The target was the HTH OST-type domain of Tudor domain-containing protein 7A from Danio rerio.

Target sequence: DVELVQGRIKQLLQKYSSGVWLSKIPQLYKSMFQEELHIIQEVEKWTHICTVEKPGSNNIVDRLVY

Starting antibody Fv: VH: QVQLVESGGGVVRPGRSLRLSCAASGFTFSDYEMNWVRQAPGKGLEWVAYILRNPNYKYYRDSVKGRFTISRDDSKNTLYLQMNSLRTEDTAVYYCARSNLLRGESGQVYKYMDVWGLGTTVTVSS VL: DIVMTQSPLSLSVTPGEPASISCRSSQSLLLDDVNDWLDWYLQKPGHSPQLLIYLVSNLASGVPDRFSGSGSGTEYTLKISRVEAEDVGVYYCMQNLIRPKTFGQGTKLEIK

A model of the two together, with the target as the first chain:
Amino acid sequence: DVELVQGRIKQLLQKYSSGVWLSKIPQLYKSMFQEELHIIQEVEKWTHICTVEKPGSNNIVDRLVY
Amino acid sequence: QVQLVESGGGVVRPGRSLRLSCAASGFTFSDYEMNWVRQAPGKGLEWVAYILRNPNYKYYRDSVKGRFTISRDDSKNTLYLQMNSLRTEDTAVYYCARSNLLRGESGQVYKYMDVWGLGTTVTVSS
Amino acid sequence: DIVMTQSPLSLSVTPGEPASISCRSSQSLLLDDVNDWLDWYLQKPGHSPQLLIYLVSNLASGVPDRFSGSGSGTEYTLKISRVEAEDVGVYYCMQNLIRPKTFGQGTKLEIK
């Protein structure tokens, strides 16, 4: 089931090729796949499919995923 | 003040190489994605390449893929474009441009080129 | 690639009169029914391009409010309410939705 979710995250990142905010991924995932993302905390660990970074200085605490 | 200055342009024959540099000042260079955009004489703007804050992520227009390499050295606040196997159609003024980030309302990251350099001229002629 | 088509490609305007420039995209630039990913740039004679408007209607810093942008879907318009001599140059629309980023052909604005 993890492999299914990883594949879906790849699709999401391909659609939003300019990057997405980490905090918005559950919303976007639900919109695209009609299912709740239950393992959002694992997404940051999947460095083979995405990169997670803090934005520039004095900015939002959210993170960039691309 | 925020500034981008390109250098390294010149006149070369087809098949040769040039390396362009873009020196950044007045902002934290490592916080920004960077672009190269070119303009052939008497023509419009054409995006060439961009590089993310993570320098391993690079994207090119198809016509330069395999010939040009974008890179960055954050310790020197400098963006580079290595141009190999130059062709006459690569003749242009080359601009570097900084992308700024804005949070999109639907959760995606919006990017726009808010600061442009002065340009450096590349002429490829026999 | 998304093709961006501007019209007119050239226009001459009497100072103080309005100007309007159209931009059409080959497919919708509207993402998720929220924002159209369309920007406008101005290149003054002998200068590098400068950002004028981002996300259809937001003026970049230092851009006077006689400039405005509108549109949605595949059709967008840049308007100048009263053209001044400093507005001379080439105006480009650019889509930023899908790689590669693409510009329109440009619209040259001249003073009559």

All structures and binding effects described here were predicted computationally, and none was measured.

## Round 1: H:R53W

The CDR-H2 edit H:R53W was computed to be unfavorable relative to the starting design (H: and L: mark the binder's heavy and light chains, each numbered sequentially). It exchanged a flexible cation for a bulky aromatic ring. Neither design could be placed reliably on the target, so contacts could not explain the decline.

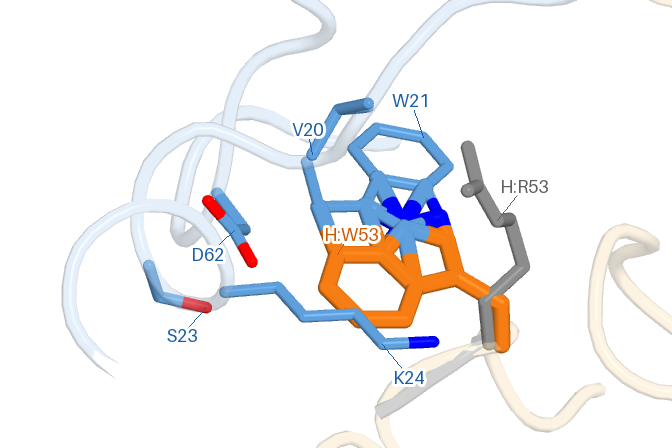
H:R53W near target V20, W21, S23, K24 and D62, with the old binder overlaid on the new pose (old side chain gray, new orange, target residues blue). Throughout, dashed lines are the polar contacts of just the one model drawn; the text counts only contacts that most of the models share.

## Round 2: H:K111S

With H:K111S in CDR-H3, computed binding went down. Serine lacks the length and charge of lysine, but the binding mode was uncertain both before and after, leaving it unclear which mattered. The starting design remained the incumbent.

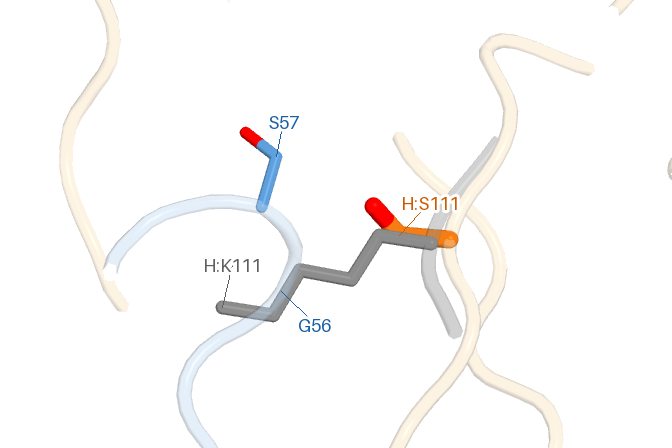
H:K111S with target G56 and S57, the old binder superimposed on the new pose.

## Round 3: H:D31N

H:D31N, in CDR-H1, was predicted to be damaging. The edit removed a negative charge while nearly preserving side-chain shape. No dependable complex emerged with either residue, so the loss could not be traced to a target partner.

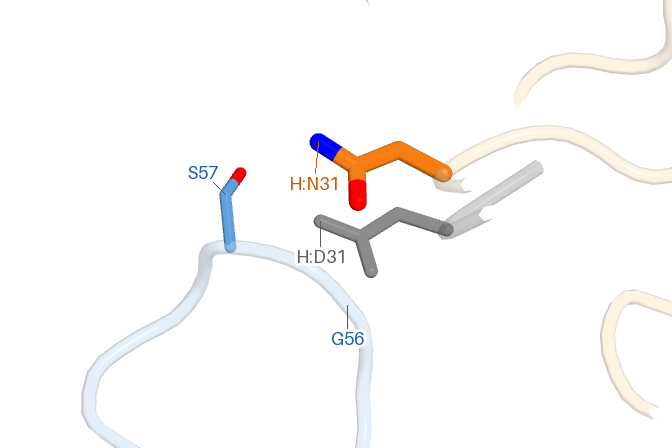
H:D31N shown with target G56 and S57.

## Round 4: H:S106L

The CDR-H3 variant H:S106L was probably inferior by the score. Replacing a small hydroxyl side chain with a larger hydrophobic one left the binder's placement unresolved, and the edit was not kept.

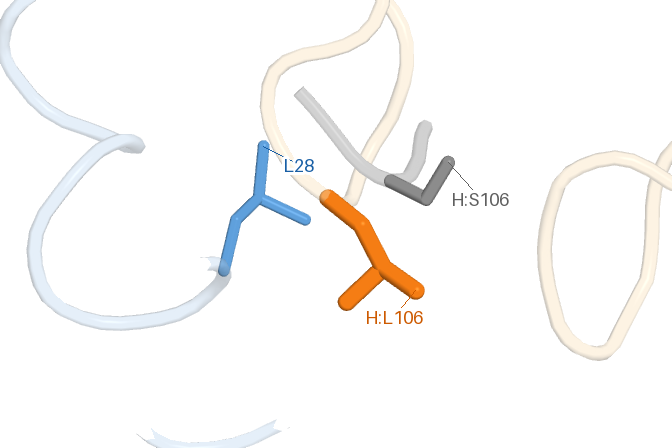
H:S106L shown with target L28.

## Round 5: H:V109A and H:K111F

Together, the CDR-H3 edits H:V109A and H:K111F left computed binding about unchanged. The model did, however, settle into a defined pose. H:A109 formed a backbone-to-backbone hydrogen bond with target G19 and lay against target W21, while H:F111 rested on target S18. These contacts brought no net advantage, and the starting design was retained.

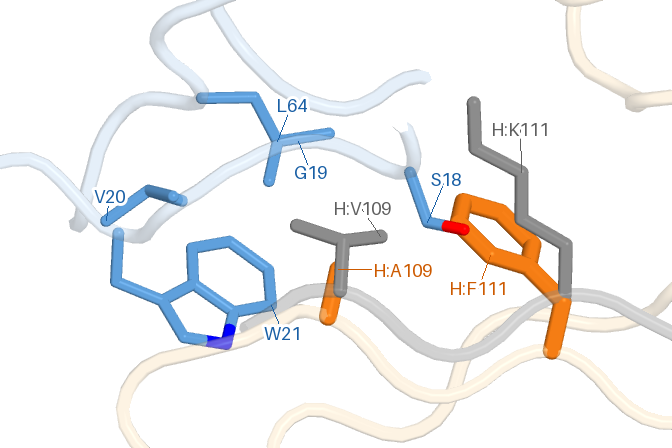
H:V109A and H:K111F with target S18, G19, V20, W21 and L64.

## Round 6: H:V109A

On its own, H:V109A was predicted to be advantageous. Where the valine parent had no clear placement, alanine again paired its backbone with target G19 and contacted target W21. The smaller side chain may have eased the loop's approach in this particular background. Comparison with round 5 suggested that H:K111F had cancelled the benefit there. The H:V109A design became the incumbent.

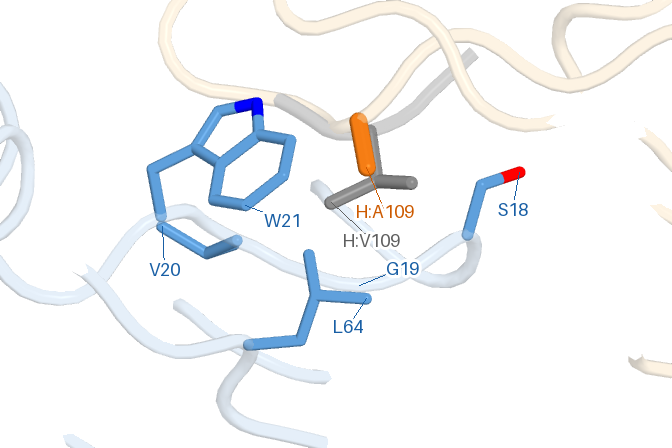
H:V109A with target S18, G19, V20, W21 and L64.

## Round 7: H:E33I, H:Q108F and L:D32N

The combination of H:E33I, H:Q108F and L:D32N was computed to be strongly unfavorable. In the incumbent, H:E33 in CDR-H1 hydrogen-bonded to target Y66. H:Q108 in CDR-H3 lay against target Y16 and S18 and bonded to the backbone of target S17, while L:D32 in CDR-L1 both touched and hydrogen-bonded to target Y16. The variant had no reliable pose. Disruption of these polar contacts was a plausible cause, although no single edit could be blamed.

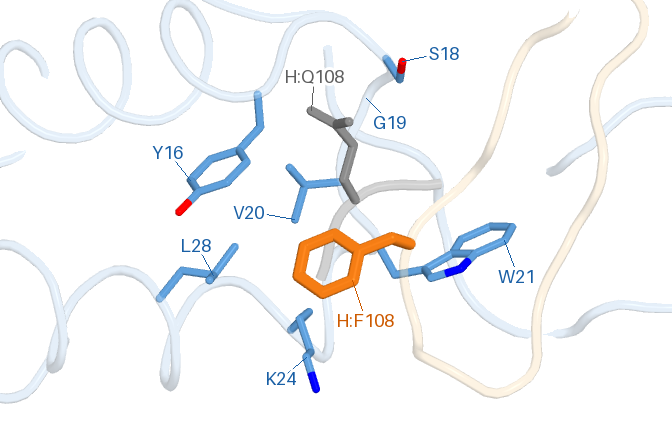
H:Q108F with target Y16, S18, G19, V20, W21, K24 and L28.

## Round 8: H:E33K, H:R53E and H:A109Q

After H:E33K, H:R53E and H:A109Q were introduced, computed binding went down sharply. H:R53 had formed a salt bridge with target E53 and a hydrogen bond to the backbone of target K54, so a glutamate there would likely be repelled. The other edits replaced the partner of target Y66 and lengthened the side chain beside target G19 and W21. The pose became indeterminate, and the three effects could not be separated.

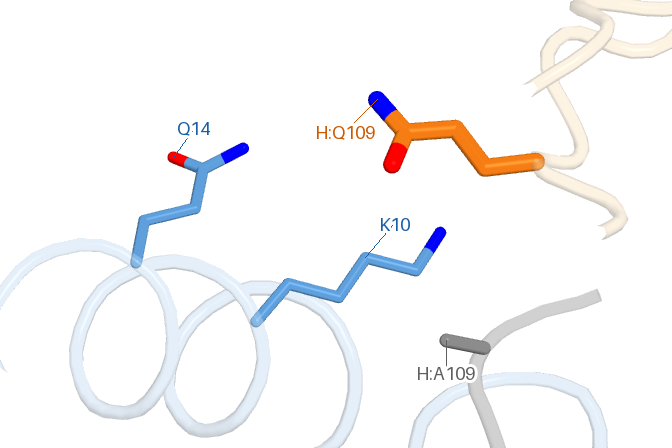
H:A109Q with target K10 and Q14, the old binder overlaid on the new pose.

## Round 9: H:R103F

H:R103F in CDR-H3 was predicted to be severely damaging. The arginine had lain against target W21 and bonded to it through its own backbone. It had also hydrogen-bonded to target S23 and formed a salt bridge with target D62, despite the nearby positive charge of target K24. With phenylalanine, the binder lost its defined placement. The missing polar side-chain contacts probably contributed, and the rigid ring may also have fitted poorly.

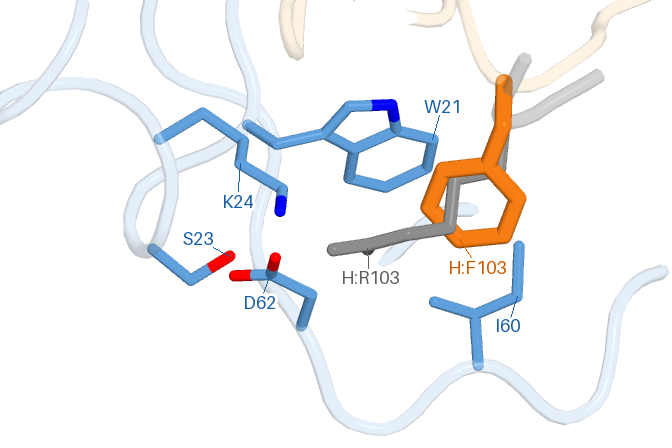
H:R103F with target W21, S23, K24, I60 and D62.

## Round 10: L:R99N and L:K101D

The CDR-L3 pair L:R99N and L:K101D was far inferior by the score. L:R99 had only grazed target S17, and L:K101 had no persistent partner, yet the variant could not be positioned with confidence. Direct contacts did not explain so large a drop. The shift toward negative charge or a change in loop shape may have been involved.

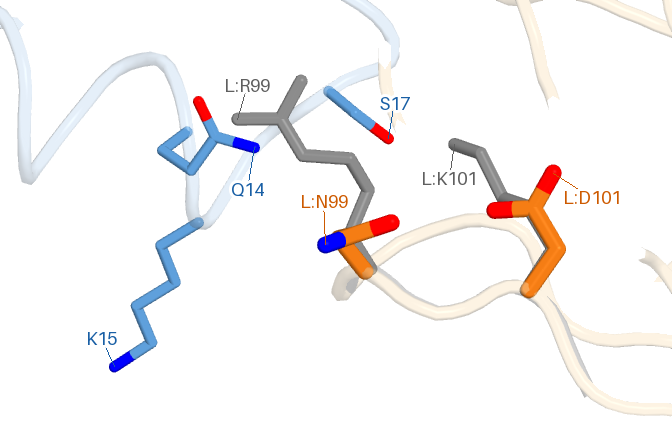
L:R99N and L:K101D with target Q14, K15 and S17, the old binder superimposed on the new pose.

## Round 11: H:D31A, H:E33V and H:L102I

H:D31A and H:E33V in CDR-H1, combined with H:L102I in CDR-H3, were computed to be unfavorable. Previously, H:D31 had rested on target G56, H:E33 had bonded to target Y66, and H:L102 had brushed target W21. No trustworthy pose remained afterward. Nonpolar replacements for the two acids may have suited this polar surface poorly, but their effects were not isolated. The round 6 design remained the incumbent.

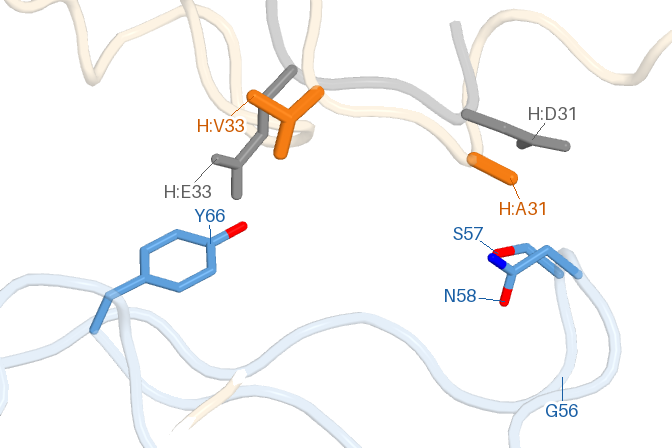
H:D31A and H:E33V with target G56, S57, N58 and Y66.

## Round 12: H:Y50H, H:A109V and L:R99Y

With H:Y50H, the reversion H:A109V and L:R99Y, computed binding went up greatly. The restored valine kept the backbone bond to target G19 and extended its packing from target W21 to G19, V20 and L64, a largely hydrophobic patch. L:Y99 lay against target S17 more fully than arginine had. Position H:50, in CDR-H2, made no lasting target contact as either tyrosine or histidine.

Nearby contacts also rearranged. H:R53 gained packing against target E53, and H:N54 traded its bond to target E53 for bonds to target T51 and Y66. The bonds from H:E33 to target Y66 and from H:Y57 to target T51 disappeared. Since valine had been inferior to alanine in round 6, its extra packing was a doubtful sole explanation, and histidine may have acted indirectly on CDR-H2. All three edits passed into the new incumbent.

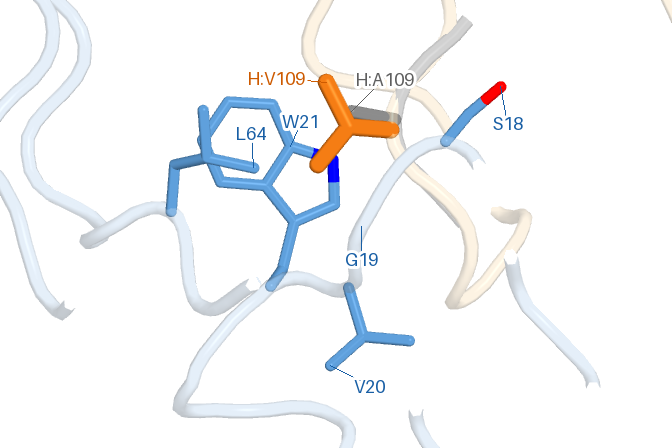
H:A109V with target S18, G19, V20, W21 and L64.

## Round 13: H:Y57L

The single CDR-H2 edit H:Y57L was predicted to be highly damaging. Tyrosine had both lain against target Y66 and hydrogen-bonded to its backbone, whereas leucine kept only the packing. Among other shifts, H:R53 lost its bond to the backbone of target K54, and H:D31 exchanged contact with target G56 for a bond to target S57. Hydrophobic bulk alone thus appeared insufficient beside this target strand, and tyrosine was retained.

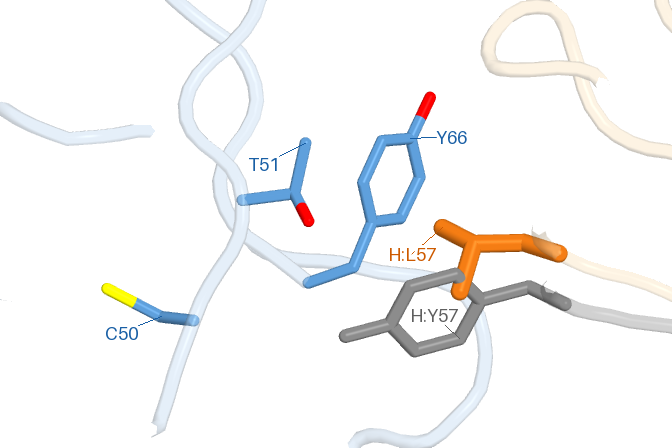
H:Y57L with target C50, T51 and Y66.

## Round 14: H:L52R and L:Y99R

H:L52R in CDR-H2, paired with the reversion L:Y99R, was superior by the score. H:R52 preserved the leucine's contact with target Y66 and added hydrogen bonds to the backbone of target S17 and S18. L:R99 likewise bonded to the backbone of target S17, where tyrosine had only packed. Long hydrogen-bond donors plausibly suited the exposed carbonyls of this loop, although neither edit was tested alone.

Elsewhere, H:D31, H:Y57 and H:V109 gained bonds to target S57, T51 and S18, respectively, while H:N54 lost its contacts with target T51 and Y66. This variant became the incumbent.

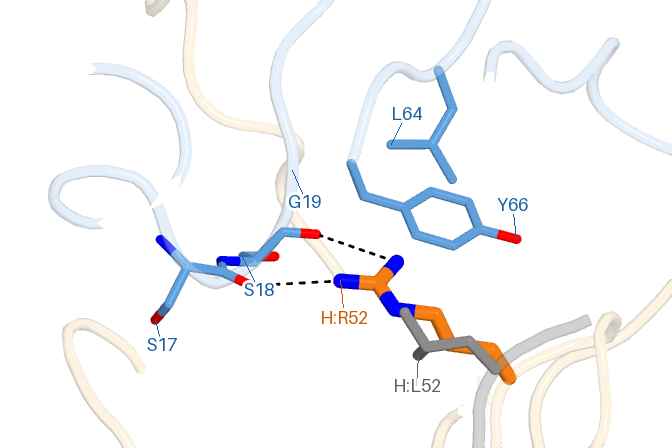
H:L52R with target S17, S18, G19, L64 and Y66.

## Round 15: H:K111Y

H:K111Y in CDR-H3 was predicted to be tolerated, with no clear change. Lysine had contacted target S18 and bonded to its backbone, whereas tyrosine only skimmed target S18 and L64. H:D31 and H:Y57 lost their newly gained bonds, but H:N54 recovered its contacts with target T51 and Y66, which may have compensated. The incumbent kept its lysine.

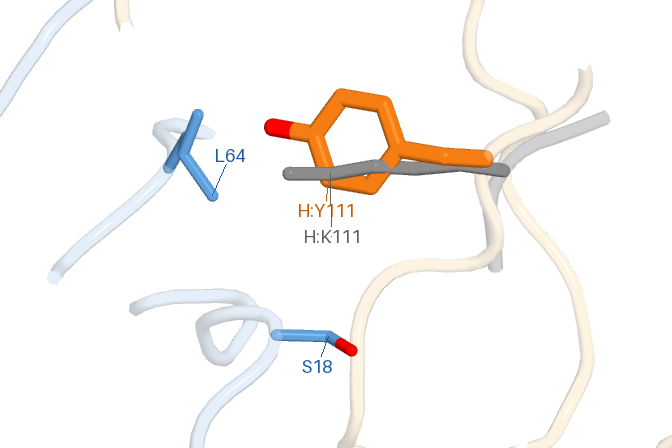
H:K111Y with target S18 and L64.

## Round 16: H:R103I

With H:R103I, computed binding went down slightly. Isoleucine still lay against target W21 and I60 but gave up the hydrogen bond to target S23 and the salt bridge to target D62. Bonds from H:D31, H:E105 and H:V109 were also lost, and the edit was not kept. The mild penalty suggested that aliphatic packing supplied much of the arginine's value, with relief of repulsion from target K24 perhaps helping. Phenylalanine had been far more costly in round 9, although in a different background.

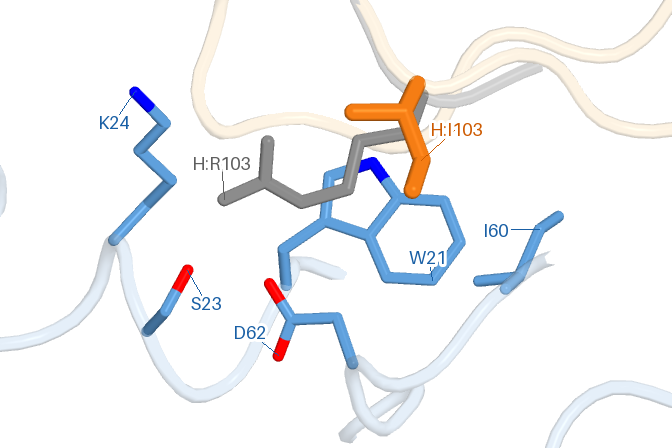
H:R103I with target W21, S23, K24, I60 and D62.

## Round 17: H:V109A

Applied to the round 14 incumbent, H:V109A was computed to be roughly neutral. Alanine kept the backbone bond to target G19 and the contact with target W21, but lost the wider packing and the bond to target S18. The salt bridge from L:D32 to target K15 and the bond from L:R99 to target S17 also disappeared. In possible compensation, H:L101 met target W21 and P55, and H:N54 met target Y66. Alanine's advantage in round 6 therefore seemed to depend on the surrounding sequence, and valine stayed.

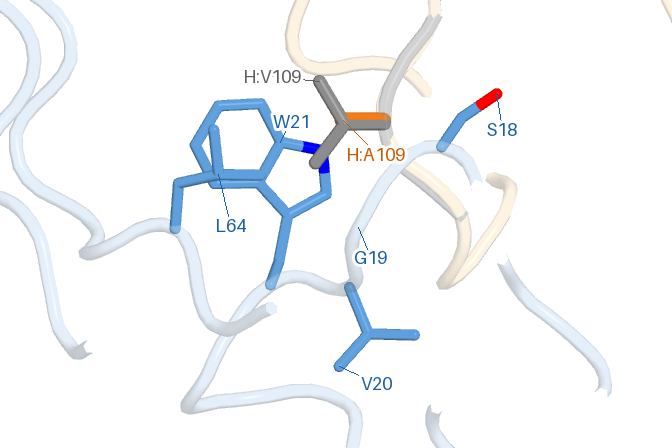
H:V109A shown beside target S18, G19, V20, W21 and L64.

## Final design and predicted preferences

The best design overall was that of round 14: VH: QVQLVESGGGVVRPGRSLRLSCAASGFTFSDYEMNWVRQAPGKGLEWVAHIRRNPNYKYYRDSVKGRFTISRDDSKNTLYLQMNSLRTEDTAVYYCARSNLLRGESGQVYKYMDVWGLGTTVTVSS VL: DIVMTQSPLSLSVTPGEPASISCRSSQSLLLDDVNDWLDWYLQKPGHSPQLLIYLVSNLASGVPDRFSGSGSGTEYTLKISRVEAEDVGVYYCMQNLIRPKTFGQGTKLEIK

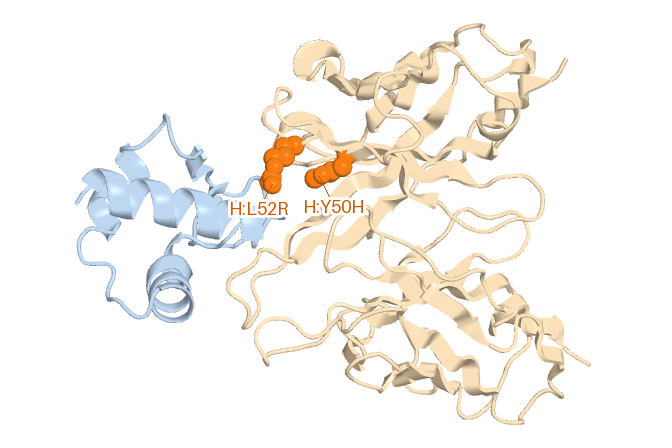
The final complex, with the target pale blue, the binder pale orange and the side chains that differ from the start as orange spheres.

This design was far superior to the start by the score and had a confidently predicted interface. Because H:109 and L:99 had reverted, it differed only by H:Y50H and H:L52R. The predictions favored that pair, although neither edit was isolated and direct contacts did not explain the histidine's role.

Much of the modelled interface centered on the target segment from K15 to W21. There the predictions favored hydrogen-bond donors facing the backbone of target S17 and S18, supplied by H:R52, H:Q108, H:K111 and L:R99, with acidic L:D32 beside target K15 and Y16. H:G107 and H:V109 paired their backbones with target W21 and G19. In the final background, either valine or alanine served at H:109, and tyrosine was tolerated at H:111. Around this core, the preferred residues were tyrosine at H:57 for target T51 and Y66, arginine at H:53 for target E53, and arginine at H:103, which combined packing against target W21 and I60 with a salt bridge to target D62.

The predictions most clearly disfavored leucine at H:57 and phenylalanine at H:103. They also disfavored combined edits that put nonpolar residues at polar contact sites, reversed the charges at H:33 and H:53, or stripped positive charge from CDR-L3.